The starting design is an antibody Fv, made of a heavy chain (HC) and a light chain (LC), with no dependable pose on its target, a head-tail connector protein from Paenibacillus larvae. All structures and effects here come from a prediction model, and no binding was measured.

Target: GDQTLSTLLESAKEYLANTGVKESNNYLYKLAVMVWVSIYYEMDDRTLDKLKQSLQTMILQLREVPAT

Starting design: VH: EVQLQESGPSLVKPSQTLSLTCSVTGVSVNTRDWNWIRKFPGNKFEYMGYIDNAGWTNYNPSLKSRISFTRDTSKNQFYLKLNSVTTEDTATYYCAIYPEFIWGAGTTVTVSS VL: DVVMTQSPVSLPVSLGDQASISCRSSQSLVTSNGNNNLHWFLQKPGQSPKLLIYKASNRYSGVPDRFSGSGSGTDFTFKISRVEAEDLGVYFCFQSLTLPLTFGGGTKLEIK

The two are predicted to dock like this:
Amino acid sequence: GDQTLSTLLESAKEYLANTGVKESNNYLYKLAVMVWVSIYYEMDDRTLDKLKQSLQTMILQLREVPAT
Amino acid sequence: EVQLQESGPSLVKPSQTLSLTCSVTGVSVNTRDWNWIRKFPGNKFEYMGYIDNAGWTNYNPSLKSRISFTRDTSKNQFYLKLNSVTTEDTATYYCAIYPEFIWGAGTTVTVSS
Amino acid sequence: DVVMTQSPVSLPVSLGDQASISCRSSQSLVTSNGNNNLHWFLQKPGQSPKLLIYKASNRYSGVPDRFSGSGSGTDFTFKISRVEAEDLGVYFCFQSLTLPLTFGGGTKLEIK
Repeated sequence: GDQTLSTLLESAKEYLANTGVKESNNYLYKLAVMVWVSIYYEMDDRTLDKLKQSLQTMILQLREVPAT
Repeated sequence: EVQLQESGPSLVKPSQTLSLTCSVTGVSVNTRDWNWIRKFPGNKFEYMGYIDNAGWTNYNPSLKSRISFTRDTSKNQFYLKLNSVTTEDTATYYCAIYPEFIWGAGTTVTVSS
Repeated sequence: DVVMTQSPVSLPVSLGDQASISCRSSQSLVTSNGNNNLHWFLQKPGQSPKLLIYKASNRYSGVPDRFSGSGSGTDFTFKISRVEAEDLGVYFCFQSLTLPLTFGGGTKLEIK
């Protein structure tokens, strides 16, 4: 239901934050969130591998080096 | 303060499996991406891959058939296994967090009969 | 894989000299937002690598201003304006545009 989707969206944002990607209005960030959520619903191994690879490329492009 | 420490054998025979441990303090292995990087004699670094905060792995294609990463959240450790080693796997092995750029001091592994 | 070519391999200096190190990549490291995904770190014997410059030109926290980086796209330069004894070691560039991360071959900064 709506609570389950809301929980997945927050989990995606937490996952991305843990990789060093800050939440933003950037379209690439929003796409990364959607791809992460899509991985949870994907059953086909080949499609899953492609989604994971796409997500990793997005993460590399979105990452910031932390300032201290 | 976040710290990483590599441990494992300093000598491994050819054809065996190299197993290394990274012990983490100051942060949970359930966060971040956890990387393995090795440095060969002659100052050549090779990125080996990572295990992420969800347990997903990404391996350098050059090693994909021989390498696996795992983690133990109760011990706050993550692990490298590299199968079928040869003398070409002789290197100093590092665990690291990127992008924070925190690395362990490294552990030197020699592959020799 | 992105090939990183670093020169020189060895750079002998006297204390107080300027040092200059070159790093070139086999493909552009700039993303559409203008960031160059090229970074510099130092490793001393028996020590962990220490980040000096990130995204081509930004000094990492605690890094003295005698260290600087410049360049864009495929050609990058790292400079030390006045070398001090604590600066000796091996300097590396690396790229974070795409996996696997790839590294230059290193430049050993040593006393003449």

Residues are numbered sequentially along each chain. Each mutant is compared with the working design, the best so far.

## Mutant 1

HC Thr31→Lys (CDR-H1) joins LC Ser32→Val and Asn33→Val (CDR-L1), with no established contacts to lose. Is the set affinity-enhancing, affinity-reducing or neutral?

Result: Predicted to be enhancing, and all three carry forward. A pose emerges in which LC Val32 packs against target Gln61 and hydrogen-bonds to it through the backbone. LC Val33 grazes target Asn26 and Gln61, and HC Lys31 grazes target Asn18. The valines may supply useful nonpolar surface.

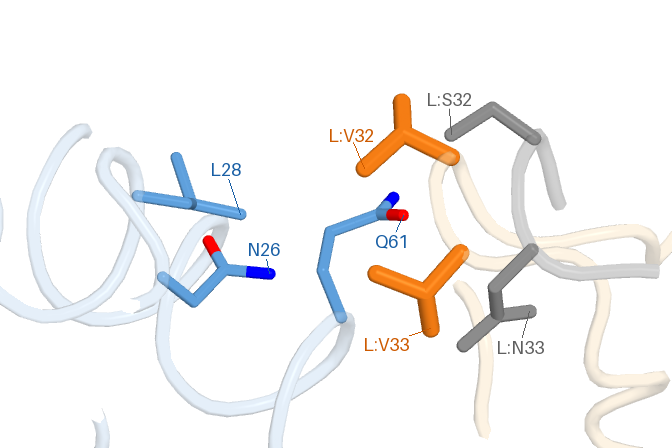
LC Ser32→Val and Asn33→Val near target Asn26, Leu28 and Gln61, with old side chains gray, new ones orange and target residues blue. Dashes in these pictures mark polar contacts in a single prediction; a bond that most other predictions lack is treated as absent in the text.

## Mutant 2

HC Trp56 (CDR-H2) rests on target Tyr15, Trp36, Ile39 and Lys52, HC Pro99 (CDR-H3) on target Gly20, Arg63 and Pro66, and LC Val32 on target Gln61. Are HC Trp56→Tyr, HC Pro99→Gly and LC Val32→Thr together positive, negative or null?

Result: Strongly negative for predicted affinity, with no reliable pose. A smaller ring, a more flexible loop or added polarity could each contribute.

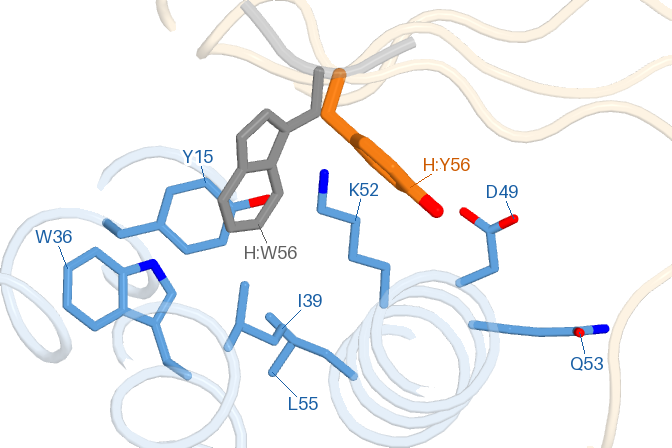
HC Trp56→Tyr with target Tyr15, Trp36, Ile39 and Lys52.

## Mutant 3

HC Lys31→His and LC Ser96→Trp (CDR-L3) replace residues that brush target Asn18 and Leu60, respectively, while HC Pro99→Lys replaces the packed proline. Would this mutant bind less well?

Result: Yes, far less well in the model, and the pose dissolves. Lysine near target Arg63 may be repelled, or tryptophan may not fit.

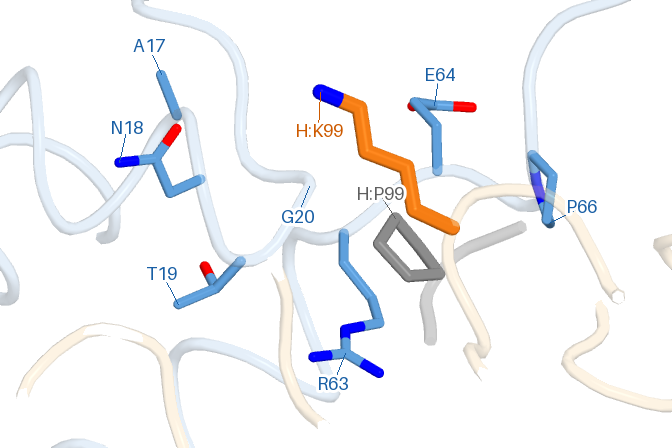
HC Pro99→Lys with target Gly20, Arg63 and Pro66.

## Mutant 4

In CDR-H2, HC Asp52 hydrogen-bonds to target Tyr15 and HC Asn53 to its backbone. Both pack against it, and Asn53 also meets target Asn18. Do HC Asp52→Gly, Asn53→Asp and Pro99→Thr improve binding?

Result: No, predicted binding declines sharply, leaving no settled pose. Disturbing both Tyr15 partners and the proline at once probably removes too much support.

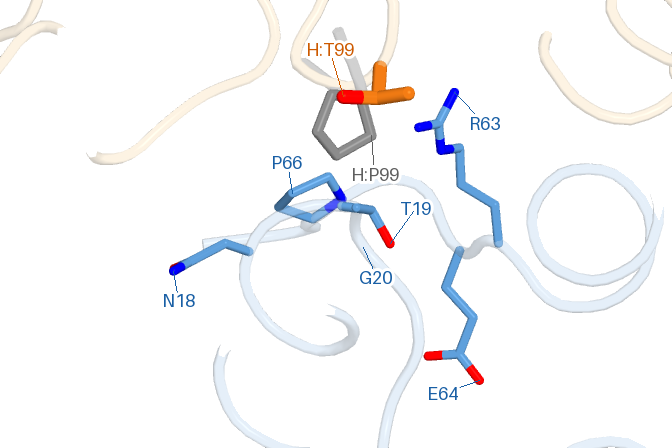
HC Pro99→Thr, superimposed on the working design's pose, with target Gly20, Arg63 and Pro66.

## Mutant 5

HC Asn53→Phe alters a partner of target Tyr15. In CDR-L2, LC Lys55→Leu replaces a donor to the target Arg63 backbone, and LC Ser61→Thr a residue without steady contact. Is the mutant tighter or looser?

Result: Looser, by prediction, with an uncertain pose. Neither phenylalanine nor leucine has a side chain that can hydrogen-bond, which may explain it.

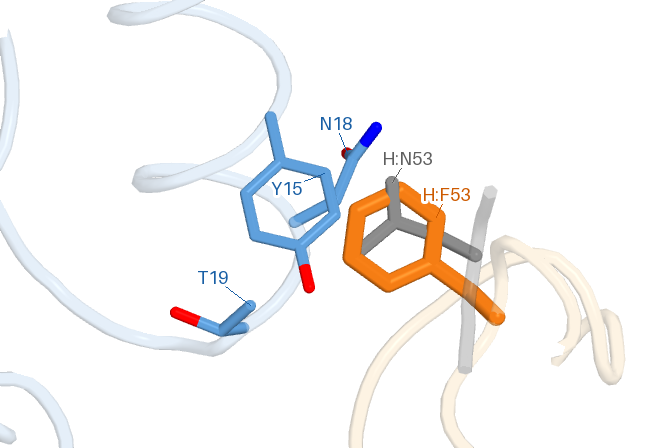
HC Asn53→Phe with target Tyr15, Asn18 and Thr19.

## Mutant 6

HC Tyr98 (CDR-H3) lies against target Arg63, LC Asn37 (CDR-L1) bonds to the target Leu60 backbone, and HC Asn53 to that of target Tyr15. What happens with HC Asn53→Tyr, HC Tyr98→Gln and LC Asn37→Leu?

Result: Predicted binding goes down. HC Tyr53 keeps the packing, HC Gln98 hydrogen-bonds to Arg63, and LC Leu37 leans on target Gln61. Both bonds to the target backbone vanish, a plausible cost.

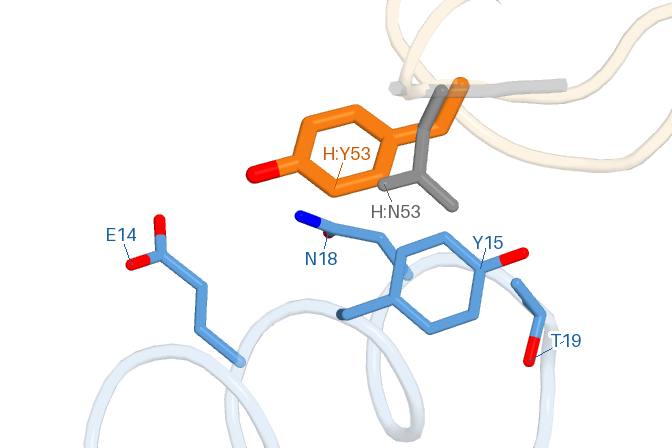
HC Asn53→Tyr with target Tyr15 and Asn18.

## Mutant 7

LC Ser96 only skims target Leu60. Is LC Ser96→Ala enhancing, reducing or neutral?

Result: Enhancing, as computed, and it joins the working design. Alanine skims Leu60 too, so contacts do not explain the gain. Shedding a hydroxyl may suit the loop's surroundings.

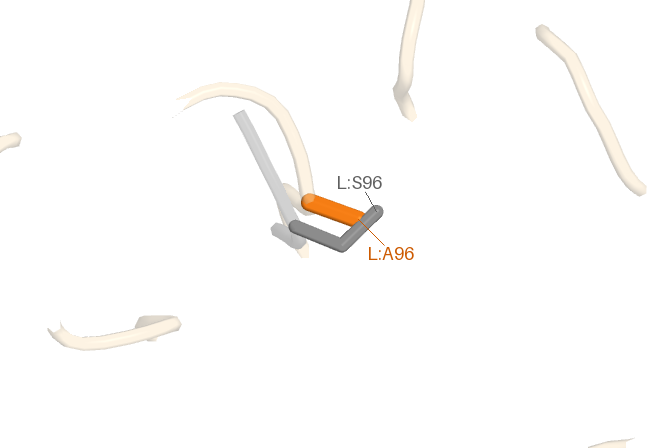
LC Ser96→Ala, with no target residue close enough to draw.

## Mutant 8

HC Lys31 brushes target Asn18, HC Asp52 bonds to target Tyr15, and framework LC Tyr54 covers target Val65. How do HC Lys31→Arg, HC Asp52→Leu and LC Tyr54→Phe rate?

Result: Negative for modelled affinity. LC Phe54 adds target Ala67 and HC Arg31 grazes target Glu14, but HC Leu52 scarcely reaches Tyr15. HC Trp56 also slips off Tyr15, suggesting a loosened grip on that ring.

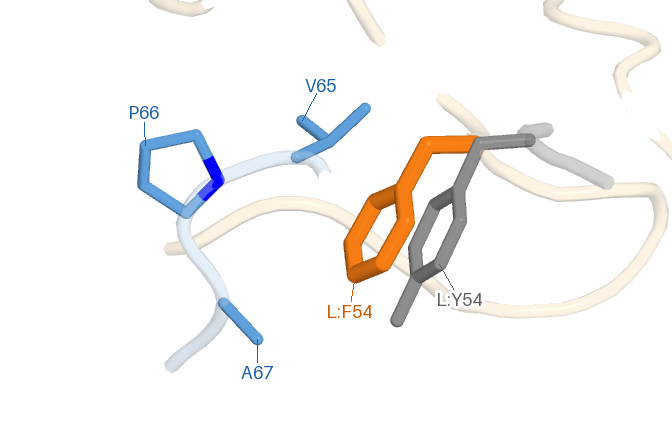
LC Tyr54→Phe with target Val65, Pro66 and Ala67.

## Mutant 9

The same residues, beside target Asn18, Tyr15 and Val65, now undergo HC Lys31→Arg, HC Asp52→Tyr and LC Tyr54→Arg. Would binding be weaker?

Result: Yes, much weaker by prediction. LC Arg54 bonds to the Val65 backbone and packs along target residues 65–67. HC Tyr52 meets Tyr15 and Asn18 without a hydrogen bond, while HC Asn53 loses both partners, perhaps crowded out by the ring.

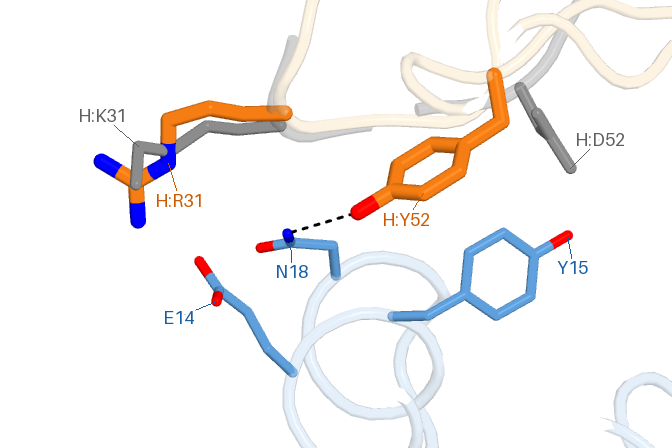
HC Asp52→Tyr and Lys31→Arg with target Glu14, Tyr15 and Asn18.

## Mutant 10

HC Asp52 bonds to target Tyr15, LC Ser61 now touches target Thr68, and LC Leu99 (CDR-L3) packs against target Gln56 and Leu60. Do HC Asp52→Glu, LC Ser61→Ala and LC Leu99→Phe improve binding?

Result: No, predicted binding is on a par, and the working design stays. HC Glu52 preserves the bond and LC Ala61 the contact, though LC Phe99 only brushes Leu60 and HC Asn53 and Trp56 lose some contacts. Either acid seems able to serve Tyr15.

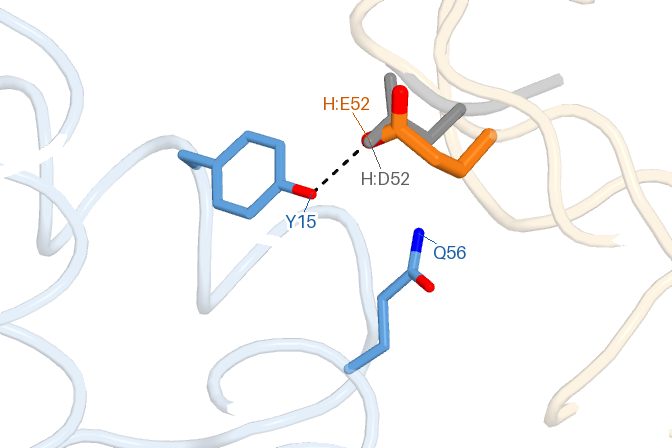
HC Asp52→Glu with target Tyr15 and Gln56.

## Mutant 11

HC Tyr98 packs against target Arg63. Does HC Tyr98→Met make a tighter or looser binder?

Result: Far looser in the model. Methionine finds no lasting contact, and LC Leu99 leaves target Gln56. In these surroundings, a flexible chain apparently cannot replace the flat ring against arginine.

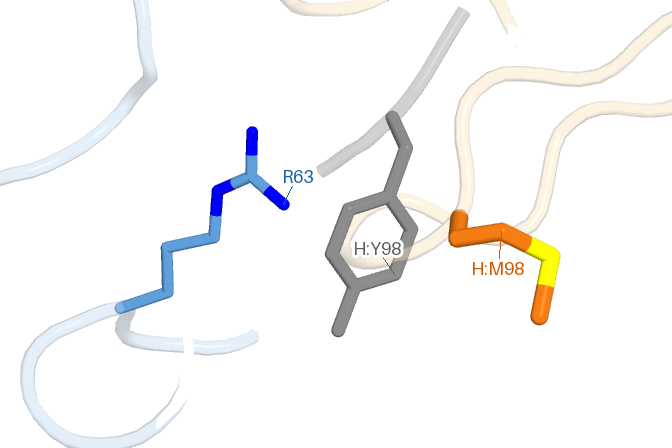
HC Tyr98→Met with target Arg63.

## Mutant 12

HC Asn53 bonds to the target Tyr15 backbone and packs against Tyr15 and Asn18. What happens with HC Asn53→Trp?

Result: Binding is expected to fall. Tryptophan retains those interactions, while HC Trp56 gains target Leu55 and HC Asn58 bonds to target Gln56. The contacts leave the decline unexplained.

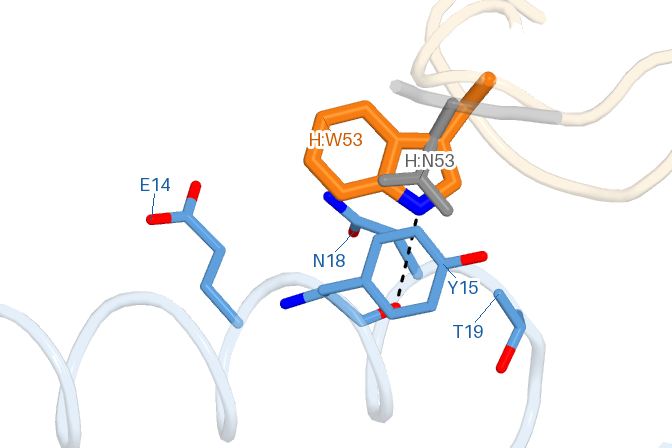
HC Asn53→Trp with target Tyr15 and Asn18.

## Mutant 13

LC Val33 lightly touches target Asn26. Is the reversion LC Val33→Asn enhancing, reducing or neutral?

Result: Predicted to be reducing. Asparagine grazes target Asn26 and Gln61, so little changes at the interface. Valine evidently helps in its own right, possibly by shaping CDR-L1.

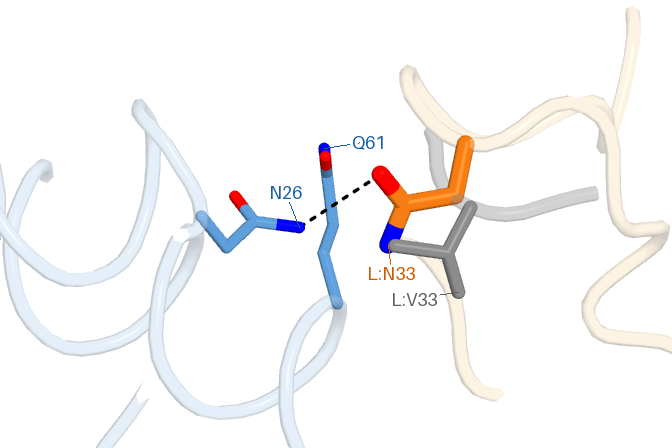
LC Val33→Asn with target Asn26 and Gln61.

## Mutant 14

HC Trp56 spans target Tyr15, Trp36, Ile39 and Lys52. Is HC Trp56→Leu positive, negative or null?

Result: Negative for computed affinity. Leucine holds none of these contacts steadily. The patch probably needs a broad ring, beyond simple hydrophobicity.

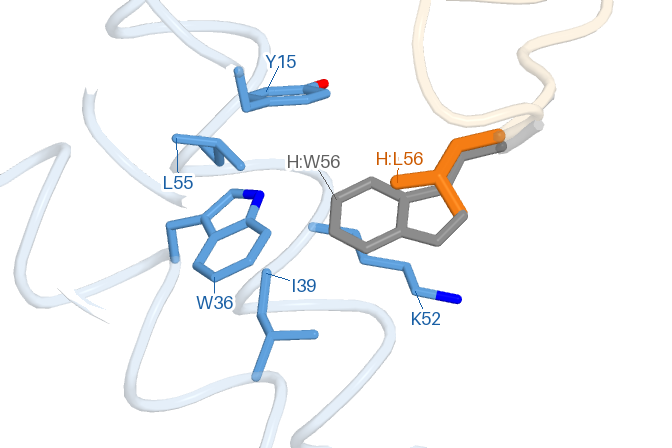
HC Trp56→Leu with target Tyr15, Trp36, Ile39 and Lys52.

## Mutant 15

HC Pro99 sits against target Arg63 and Pro66. Would HC Pro99→Ser bind less well?

Result: Yes, the model says less well. Serine trades that packing for a backbone-to-backbone bond with target Ala67, while LC Leu51 and Tyr60 pick up Pro66. Proline's rigid ring likely matters, consistent with the setbacks in mutants carrying glycine, lysine or threonine here.

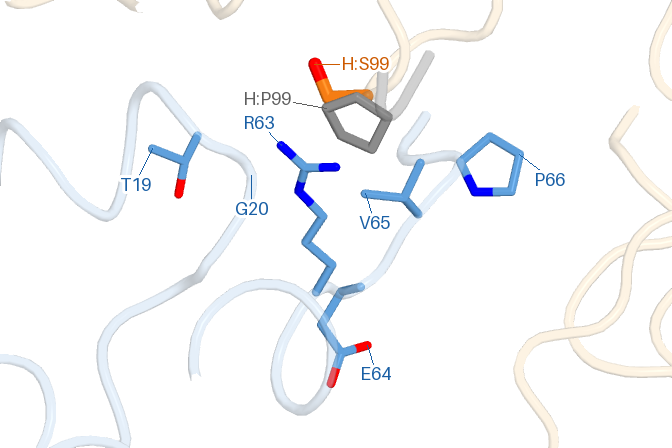
HC Pro99→Ser with target Arg63 and Pro66.

## Mutant 16

HC Tyr50 (CDR-H2) packs against and hydrogen-bonds to target Gln56, HC Tyr98 meets target Arg63, and HC Phe101 (CDR-H3) has no regular partner. Do HC Tyr50→Ile, Tyr98→Met and Phe101→Trp improve binding?

Result: Yes, predicted binding improves, and all three are kept. HC Ile50 and Trp101 make no steady target contact, but Met98 now packs against Arg63. HC Lys31 gains a salt bridge to target Glu14, and HC Pro99 reaches target Thr19. Since Met98 alone was harmful, one or both companion substitutions presumably reshape its setting.

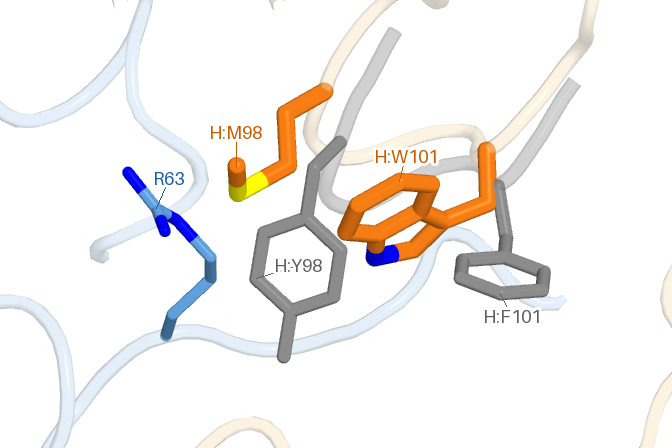
HC Tyr98→Met and Phe101→Trp with target Arg63.

## What the target wants

Mutant 16 is the best overall, predicted to bind far better than the start, with a moderately confident interface. It carries HC Lys31, Ile50, Met98 and Trp101, plus LC Val32, Val33 and Ala96.

Final design: VH: EVQLQESGPSLVKPSQTLSLTCSVTGVSVNKRDWNWIRKFPGNKFEYMGIIDNAGWTNYNPSLKSRISFTRDTSKNQFYLKLNSVTTEDTATYYCAIMPEWIWGAGTTVTVSS VL: DVVMTQSPVSLPVSLGDQASISCRSSQSLVTVVGNNNLHWFLQKPGQSPKLLIYKASNRYSGVPDRFSGSGSGTDFTFKISRVEAEDLGVYFCFQALTLPLTFGGGTKLEIK

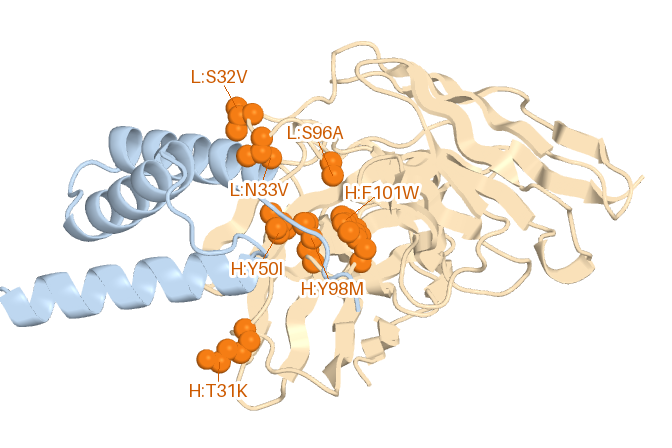
The final complex, with the target pale blue, the binder pale orange and side chains that differ from the start as orange spheres.

Around helical target Tyr15, the predictions favor an acid at HC 52, a compact asparagine at HC 53, and tryptophan at HC 56 reaching across to target Trp36, Ile39 and Lys52. Nearby, HC Lys31 pairs with target Glu14.

Along the target's Arg63–Thr68 loop, they favor proline at HC 99 and packing against Arg63 from HC 98, by tyrosine or, in the company of HC Ile50 and Trp101, methionine. HC Asp33 forms a salt bridge with Arg63, and LC Tyr54 and Tyr60 cover Val65.

The preferred light chain has hydrogen-bond donors at 37 and 55 for the target Leu60 and Arg63 backbones, and small nonpolar residues at 32, 33 and 96, although 32, 37 and 55 were never changed alone.

The predictions argue against aromatics at HC 53, shrinking HC Trp56, replacing HC Pro99, or giving up the hydrogen bond at HC 52. Extra contacts alone do not reliably improve predicted binding.